The target is the flagellar protein FliT from a member of the Burkholderiaceae; the chain shown may be a single domain of it. FliT proteins are known as chaperones in flagellar assembly. The binder is a nanobody, numbered sequentially along the chain shown.

Target sequence: MNSPLELFSYYEAIAAVTARMLNAARSDDWNQLFKLQTEYERLIDEIRPIDARVVLDEPGRQTKHDLIRRILDNDAGIRELASPRIARLSALIASDRQTRALHDMYGMKPIRN
Starting binder sequence: QVQLVESGGGSVQAGGSLRLSCAASGSTLRLSIFGWFRQAPGKEREGVAALFRRRGRVYYANSVKGRFTVSLDNAKNTVYLQMNSLKPEDTALYYCAAKSKDDTPSANLLHMDYWGQGTQVTVSA

The two are predicted to dock like this:
């Protein structure tokens, strides 16, 4: 029931959404970026209770850390591309909240915005 | 637009092995996730394993980790579930499922787009 399979399925979905967000930012498709942000927010909210209750062995913890690092790398790329586009700031504020949630799940201190 | 057909089910004694196959046909290049699920009588369907095609990553339920292995033959569009050290608790109807790249991620058990009809696995004590 509460298996690593469920947890990793969510992390993989979040990684996929942030990769698509990065592609949208690279293509100046800010409307698509905003739409994907909504999906990202939903997935983060849904993974939180799953992450809180699933116990991972050492290889599982390593896999989780690797997936979170990939998500954060994508997020950093999106932010770098979006910073000269002030009209899209509201979407990035929500992404900052998701980044803090990931750091909390990883046990890291969030980086202040 | 995608069809999934499972095969390889049957009866085996505890400790034995079976290999399930899931042949995918149709627009298979758009498939991004393959999953194996099972449902025992009177129980809820549960995820057994999922293969994420883009990264080549496979994840397993704790109950089968170390005993079951998933592999993909891209040339044949066929996903396999090798089941070793089978236990009576593994008795169930096994389903192959797949998800396309279409991007509405589901909150529950990957929310698969396509399902096979299932193949029965029975493990005797």

The site on FliT is largely helical. It offers small residues (Ser9, Ala13, Ala16, Val17), greasy and aromatic ones (Leu5, Phe8, Tyr10), and charges of both signs, notably Glu12, Asp57 and Arg70. In the starting model, the binder's second CDR supplies much of the contact: Phe52 lies against Ser9 and Glu12, Arg55 forms a salt bridge with Glu12 but sits near the like-charged Arg70, and Tyr59 touches Phe8 and Glu12 and hydrogen-bonds to Glu12. Framework residues add Asn62 against Pro4 and a salt bridge from Lys65 to Asp57. In the third CDR, Pro105 rests on Val17 and its backbone hydrogen-bonds to Arg42, while Ala107 meets Tyr10.

All structures here are computer models, and every effect on binding is a prediction scored from them, not a measurement. Each replacement is made on the parent sequence, meaning the best design so far.

## Trial 1: N108H + L110H

Per the model, N108H + L110H probably enhances recognition of the target, and both replacements enter the parent sequence. Asn108, in the third CDR, has only a marginal contact with the target's Tyr10. His108 lies against that tyrosine and hydrogen-bonds to it. Position 110 has no steady target contact before or after. A plausible reason for the gain is that histidine offers Tyr10 both an aromatic face and a polar group, though the two replacements were not tested apart.

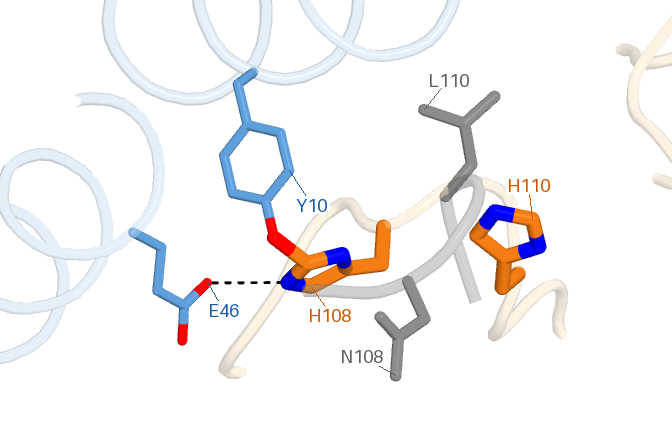
N108H + L110H near target residues Tyr10 and Glu46, with the old side chains in gray, the new ones in orange, the target's residues in blue, and the old binder laid onto the new pose. Dashes in these pictures mark polar contacts in a single prediction; the text follows the consensus of the predictions, so the two can differ.

## Trial 2: A107G

Assuming the binder acquires A107G, the complex with the target is expected to be more stable, and glycine joins the parent sequence. Ala107 grazes the target's Ala13; Gly107 instead makes a backbone hydrogen bond to Ser9. Nearby, Lys101 gains a backbone hydrogen bond to Arg20, Pro105 settles on Ala13, and Arg57 hydrogen-bonds to Thr63. The likely reason is size: without a side chain at 107, the loop may fit more closely against the helix.

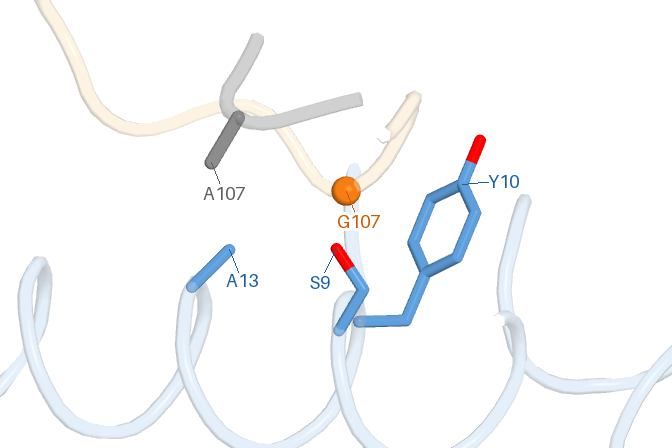
A107G in the third CDR, with target residues Ser9, Tyr10 and Ala13.

## Trial 3: F52R

F52R is predicted to weaken binding severely, so Phe52 stays. In the parent sequence, Phe52 lies against the target's Ser9 and Glu12 from the second CDR. With Arg52, the model settles on no reliable placement of the binder, so there are no new contacts to interpret. The probable cause is the loss of a greasy aromatic ring from the interface, which a long charged chain does not replace, even with the acidic Glu12 close by.

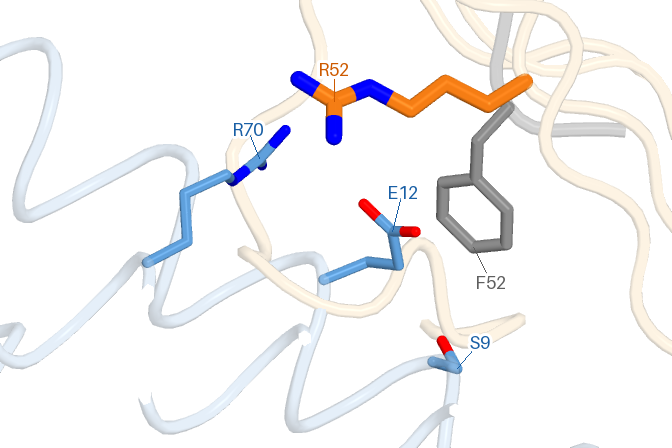
F52R, with the variant laid onto the earlier design's pose, near target residues Ser9, Glu12 and Arg70.

## Trial 4: D103N + G107A

Bearing the D103N + G107A substitutions, the binder is predicted to bind the target far less strongly, and neither is kept. Asp103 gives up its backbone hydrogen bond to the target's Arg20, leaving Asn103 with a slight contact there. Ala107 keeps the backbone hydrogen bond to Ser9 and adds contact with Tyr10. His108 gains a hydrogen bond to Glu46, while Pro105 loses Ala13. The added methyl group at 107 may crowd the loop, but the pair was tested together and the contacts do not fully explain so large a drop.

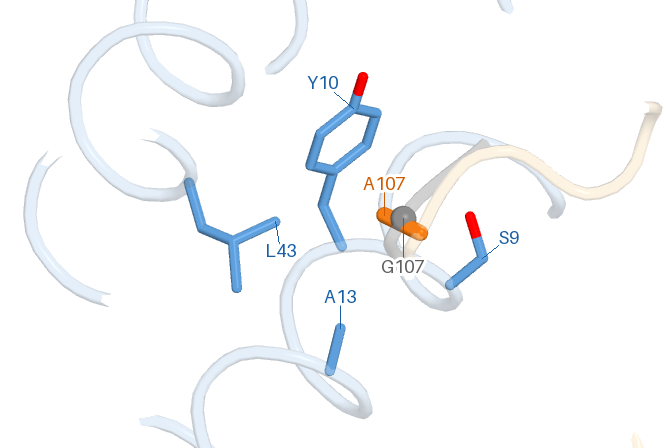
G107A, one of the two replacements in this trial, with target residues Ser9, Tyr10, Ala13 and Leu43.

## Trial 5: G107N

Per the model, G107N probably impairs recognition of the target, and badly; glycine remains. Asn107 rests on the target's Tyr10, but the backbone hydrogen bond from 107 to Ser9 disappears. So does the one from Lys101 to Arg20, and Pro105 no longer sits against Ala16 and Arg20. The larger side chain probably pushes the loop out of its close fit, so one new contact is paid for with several old ones.

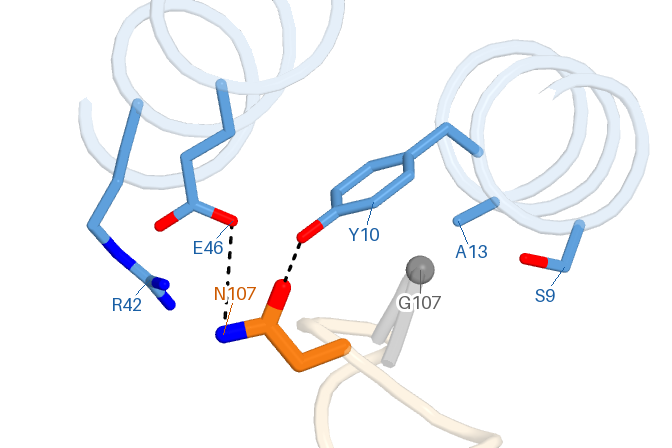
G107N, with target residues Ser9, Tyr10, Ala13, Arg42 and Glu46.

## Trial 6: Y59I

Assuming the binder acquires Y59I, the complex with the target is expected to be much less stable, and Tyr59 is retained. Tyr59, at the edge of the second CDR, touches the target's Leu5, Phe8, Glu12 and Thr63 and hydrogen-bonds to Glu12. Ile59 keeps only Leu5 and Phe8. Arg55 also loses its salt bridge to Glu12. Isoleucine is greasy enough for the first two residues, but it has no polar group to offer Glu12, which probably accounts for part of the loss.

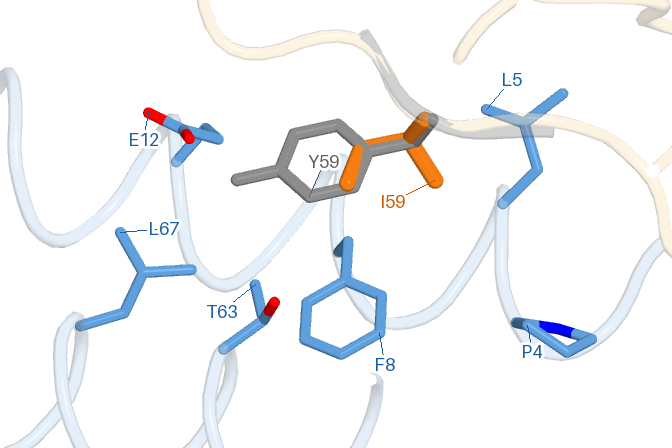
Y59I, with target residues Pro4, Leu5, Phe8, Glu12, Thr63 and Leu67.

## Trial 7: R54K + R55P

R54K + R55P is predicted to have no real effect on binding, and the parent sequence is unchanged. Residue 54 has only a light contact either way, moving from the target's Ala16 to Glu12. Pro55 still rests on Arg70 but gives up the salt bridge to Glu12, along with the like charge facing Arg70. Lys65, Lys101 and Asp103 each lose a polar link, while the backbone of Pro105 gains one to Arg42. Removing both an attraction and a repulsion at 55 may roughly cancel out, though the pairing hides each replacement's share.

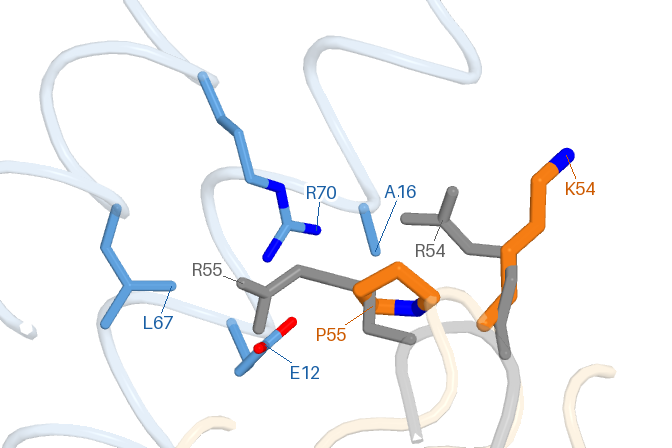
R54K + R55P, with target residues Glu12, Ala16, Leu67 and Arg70.

## Trial 8: G107F

Bearing the G107F substitution, the binder is predicted to bind the target far less strongly, and it is set aside. Phe107 finds the target's Leu5 and keeps the backbone hydrogen bond to Ser9. Yet the whole binder shifts: Lys101 and Asp103 lose their backbone hydrogen bonds to Arg20, and Pro105 leaves Ala16, while His108 moves onto Glu6. The ring is probably too bulky for this spot, so its greasy contact comes at the expense of the rest of the loop.

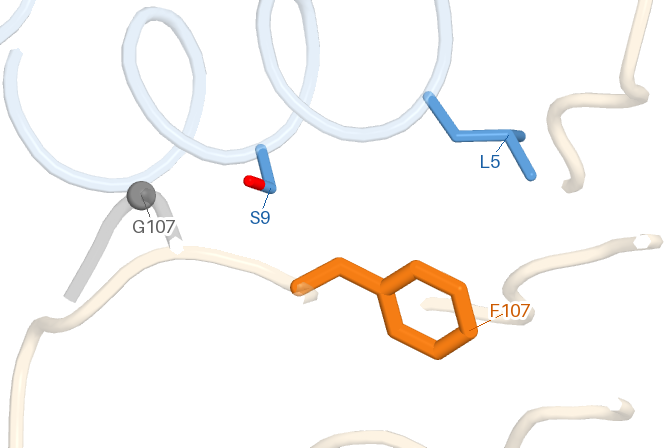
G107F, with the old binder laid onto the new pose, near target residues Leu5 and Ser9.

## Trial 9: Y59S + H108K

Per the model, Y59S + H108K probably impairs recognition of the target, again by a wide margin, and neither replacement is adopted. Ser59 still reaches Leu5 and Phe8 but loses Glu12 and Thr63, including the hydrogen bond to Glu12. Arg55 loses its salt bridge to Glu12, and Arg57 takes one up. At 108, histidine has only a slight contact with Tyr10 in this parent model, and lysine has similarly light ones with Ser9, Tyr10 and Glu46. Serine is probably too short to replace tyrosine's reach, though the two replacements cannot be separated.

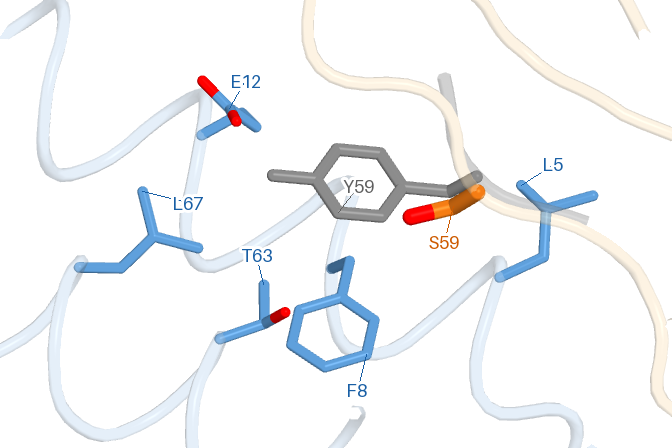
Y59S, one of the two replacements in this trial, with target residues Leu5, Phe8, Glu12, Thr63 and Leu67.

## Trial 10: D103E

Assuming the binder acquires D103E, the complex with the target is expected to be about as stable as before, and Asp103 stays. Its backbone hydrogen bond to the target's Arg20 is lost, and Glu103 has only a slight contact there. Since the replacement preserves the negative charge, that may be enough to offset the lost bond.

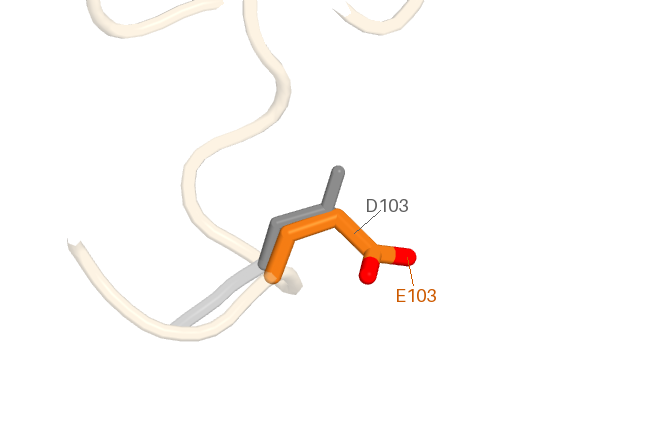
D103E in the third CDR, with no target residue close enough to be drawn.

## Trial 11: G107R

G107R is predicted to weaken binding severely, and Gly107 is kept. Arg107 forms a salt bridge with the target's Glu46 and lies along it, but it also comes near the like-charged Arg42. The backbone hydrogen bonds from 107 to Ser9 and from Lys101 to Arg20 vanish, Arg55 loses its packing on Glu12, and Tyr59 loses Thr63. A long side chain here probably disturbs the loop more than one new salt bridge can repay.

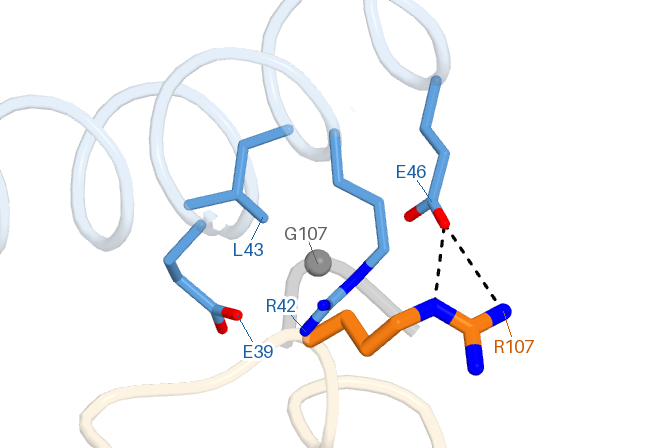
G107R, with the old binder laid onto the new pose, near target residues Glu39, Arg42, Leu43 and Glu46.

## Trial 12: R55S

Bearing the R55S substitution, the binder is predicted to bind the target more strongly, and Ser55 enters the parent sequence. Arg55 has a salt bridge with the target's Glu12 but sits close to Arg70, which carries the same charge. Ser55 replaces the salt bridge with a hydrogen bond to Glu12 and makes no contact with Arg70. Arg57 now rests on Thr63 instead of hydrogen-bonding to it. The gain probably comes from relieving the repulsion while keeping a polar link to Glu12.

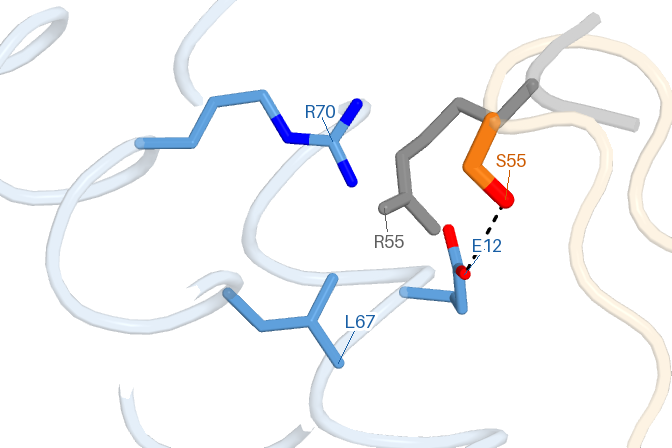
R55S in the second CDR, with target residues Glu12, Leu67 and Arg70.

## Trial 13: T104E

Per the model, T104E probably leaves recognition of the target intact, and Thr104 is retained. Both side chains rest against the target's Glu39. Glutamate sets like charge beside like, which offers no obvious benefit, but any penalty is too small to show in the prediction.

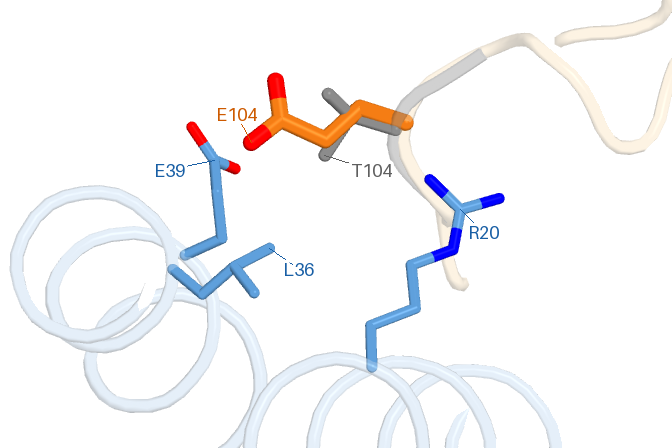
T104E in the third CDR, with target residues Arg20, Leu36 and Glu39.

## Trial 14: S106V

Assuming the binder acquires S106V, the complex with the target is expected to be about as stable as before, and Ser106 stays. Serine makes light contact with the target's Ser9 and Ala13; valine does the same and just reaches Leu43. Its extra greasy surface probably stays too far from the target to matter.

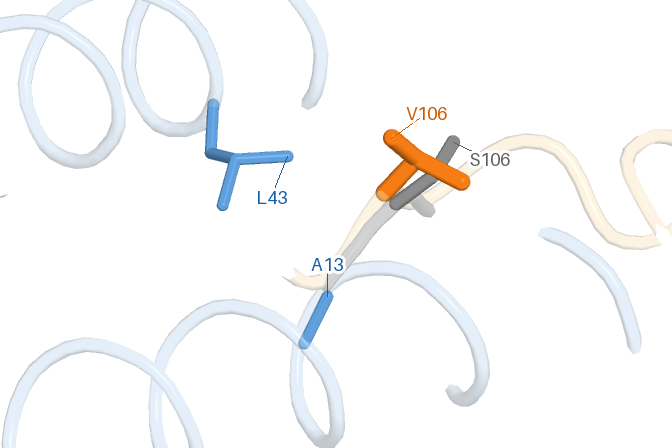
S106V, with target residues Ala13 and Leu43.

## Trial 15: R30S

R30S is predicted to have no appreciable effect on binding, and Arg30 is left in place. This first-CDR position has no steady target contact with either side chain, so removing the positive charge changes nothing visible at the interface.

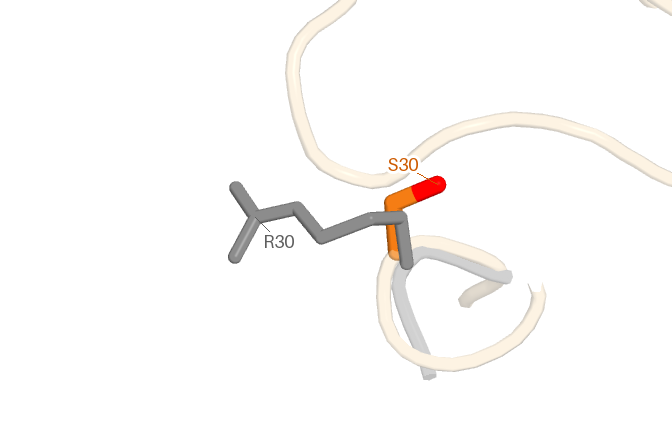
R30S in the first CDR, with no target residue close enough to be drawn.

## Trial 16: S32A

Bearing the S32A substitution, the binder is predicted to bind the target with essentially unchanged strength, and Ser32 remains. Also in the first CDR, residue 32 makes no steady target contact before or after. Losing its hydroxyl therefore costs no modelled interaction with FliT.

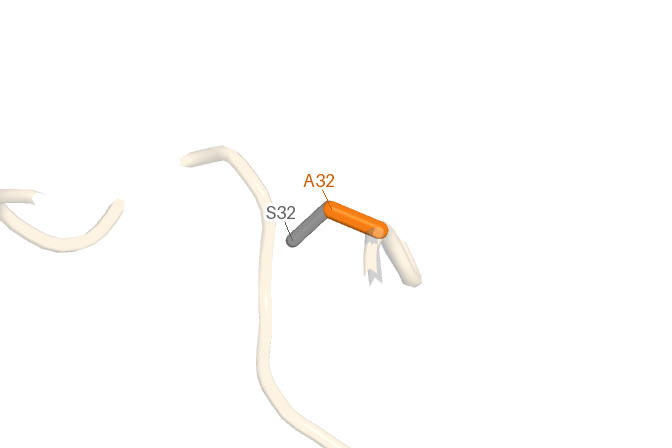
S32A in the first CDR, with no target residue close enough to be drawn.

## Trial 17: A50L

Per the model, A50L probably impairs recognition of the target, a plain loss though not among the largest, and Ala50 is kept. Ala50 only brushes the target's Leu5, whereas Leu50 lies firmly against it. In exchange, Phe52 loses Ser9, Ser55 loses its hydrogen bond to Glu12, and Arg57 loses Thr63. The larger side chain probably displaces its neighbors in the second CDR.

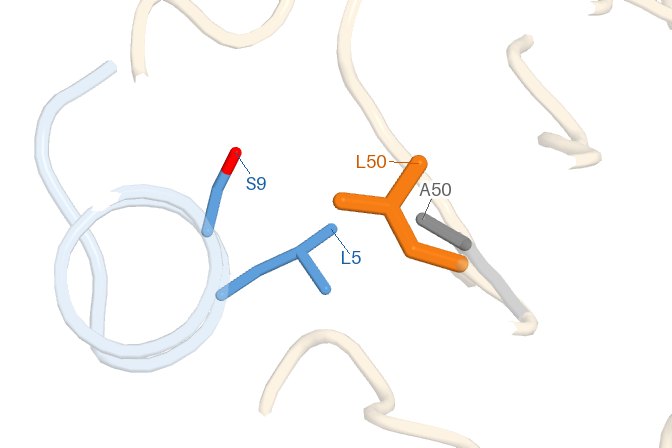
A50L in the second CDR, with target residues Leu5 and Ser9.

## The best design and what the site wants

The best design carries N108H, L110H, A107G and R55S, and is predicted to bind far better than the starting sequence.

Best binder sequence: QVQLVESGGGSVQAGGSLRLSCAASGSTLRLSIFGWFRQAPGKEREGVAALFRRSGRVYYANSVKGRFTVSLDNAKNTVYLQMNSLKPEDTALYYCAAKSKDDTPSGHLHHMDYWGQGTQVTVSA

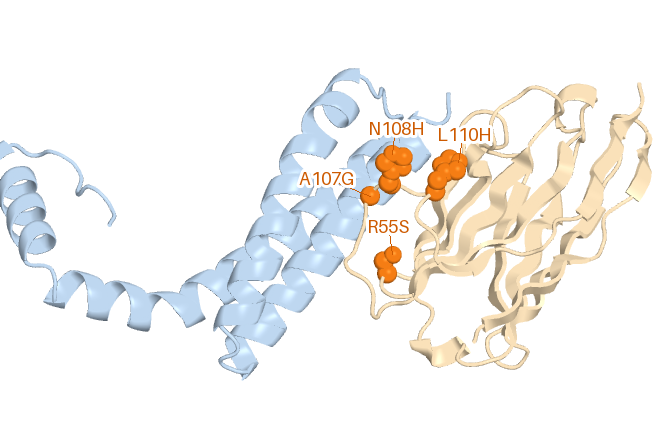
The whole complex, with the target in pale blue, the binder in pale orange, and the side chains that differ from the start as orange spheres.

The predictions favor an aromatic residue at 52, where Phe52 covers Ser9 and Glu12, and tyrosine at 59, which combines greasy contact with Leu5 and Phe8 and a hydrogen bond to Glu12. Isoleucine at 59 fares far worse, as does serine, though serine was tested alongside another change. At 55, a small polar side chain that reaches Glu12 without crowding Arg70 is favored over arginine.

Position 107 most clearly favors glycine. Asparagine, phenylalanine and arginine each cost a great deal there, whatever contacts they gain, and alanine does poorly both as the earlier residue and in a paired trial. Histidine at 108 came in with a favorable pair, so its own share remains uncertain. Around it, Pro105 fills the surface formed by Ala13, Ala16, Val17 and Arg20, while the backbones of Lys101 and Asp103 hydrogen-bond to Arg20. The Asp103 bond seems dispensable, since glutamate there is predicted to do about as well.

At the margins, Lys65 pairs with Asp57, and Arg57 with Asp66. Positions 30, 32, 104 and 106 tolerate the changes tried, so they offer little leverage. The main thing to avoid is bulk at 50 or 107: there, a new contact tends to be outweighed by what the neighboring residues lose.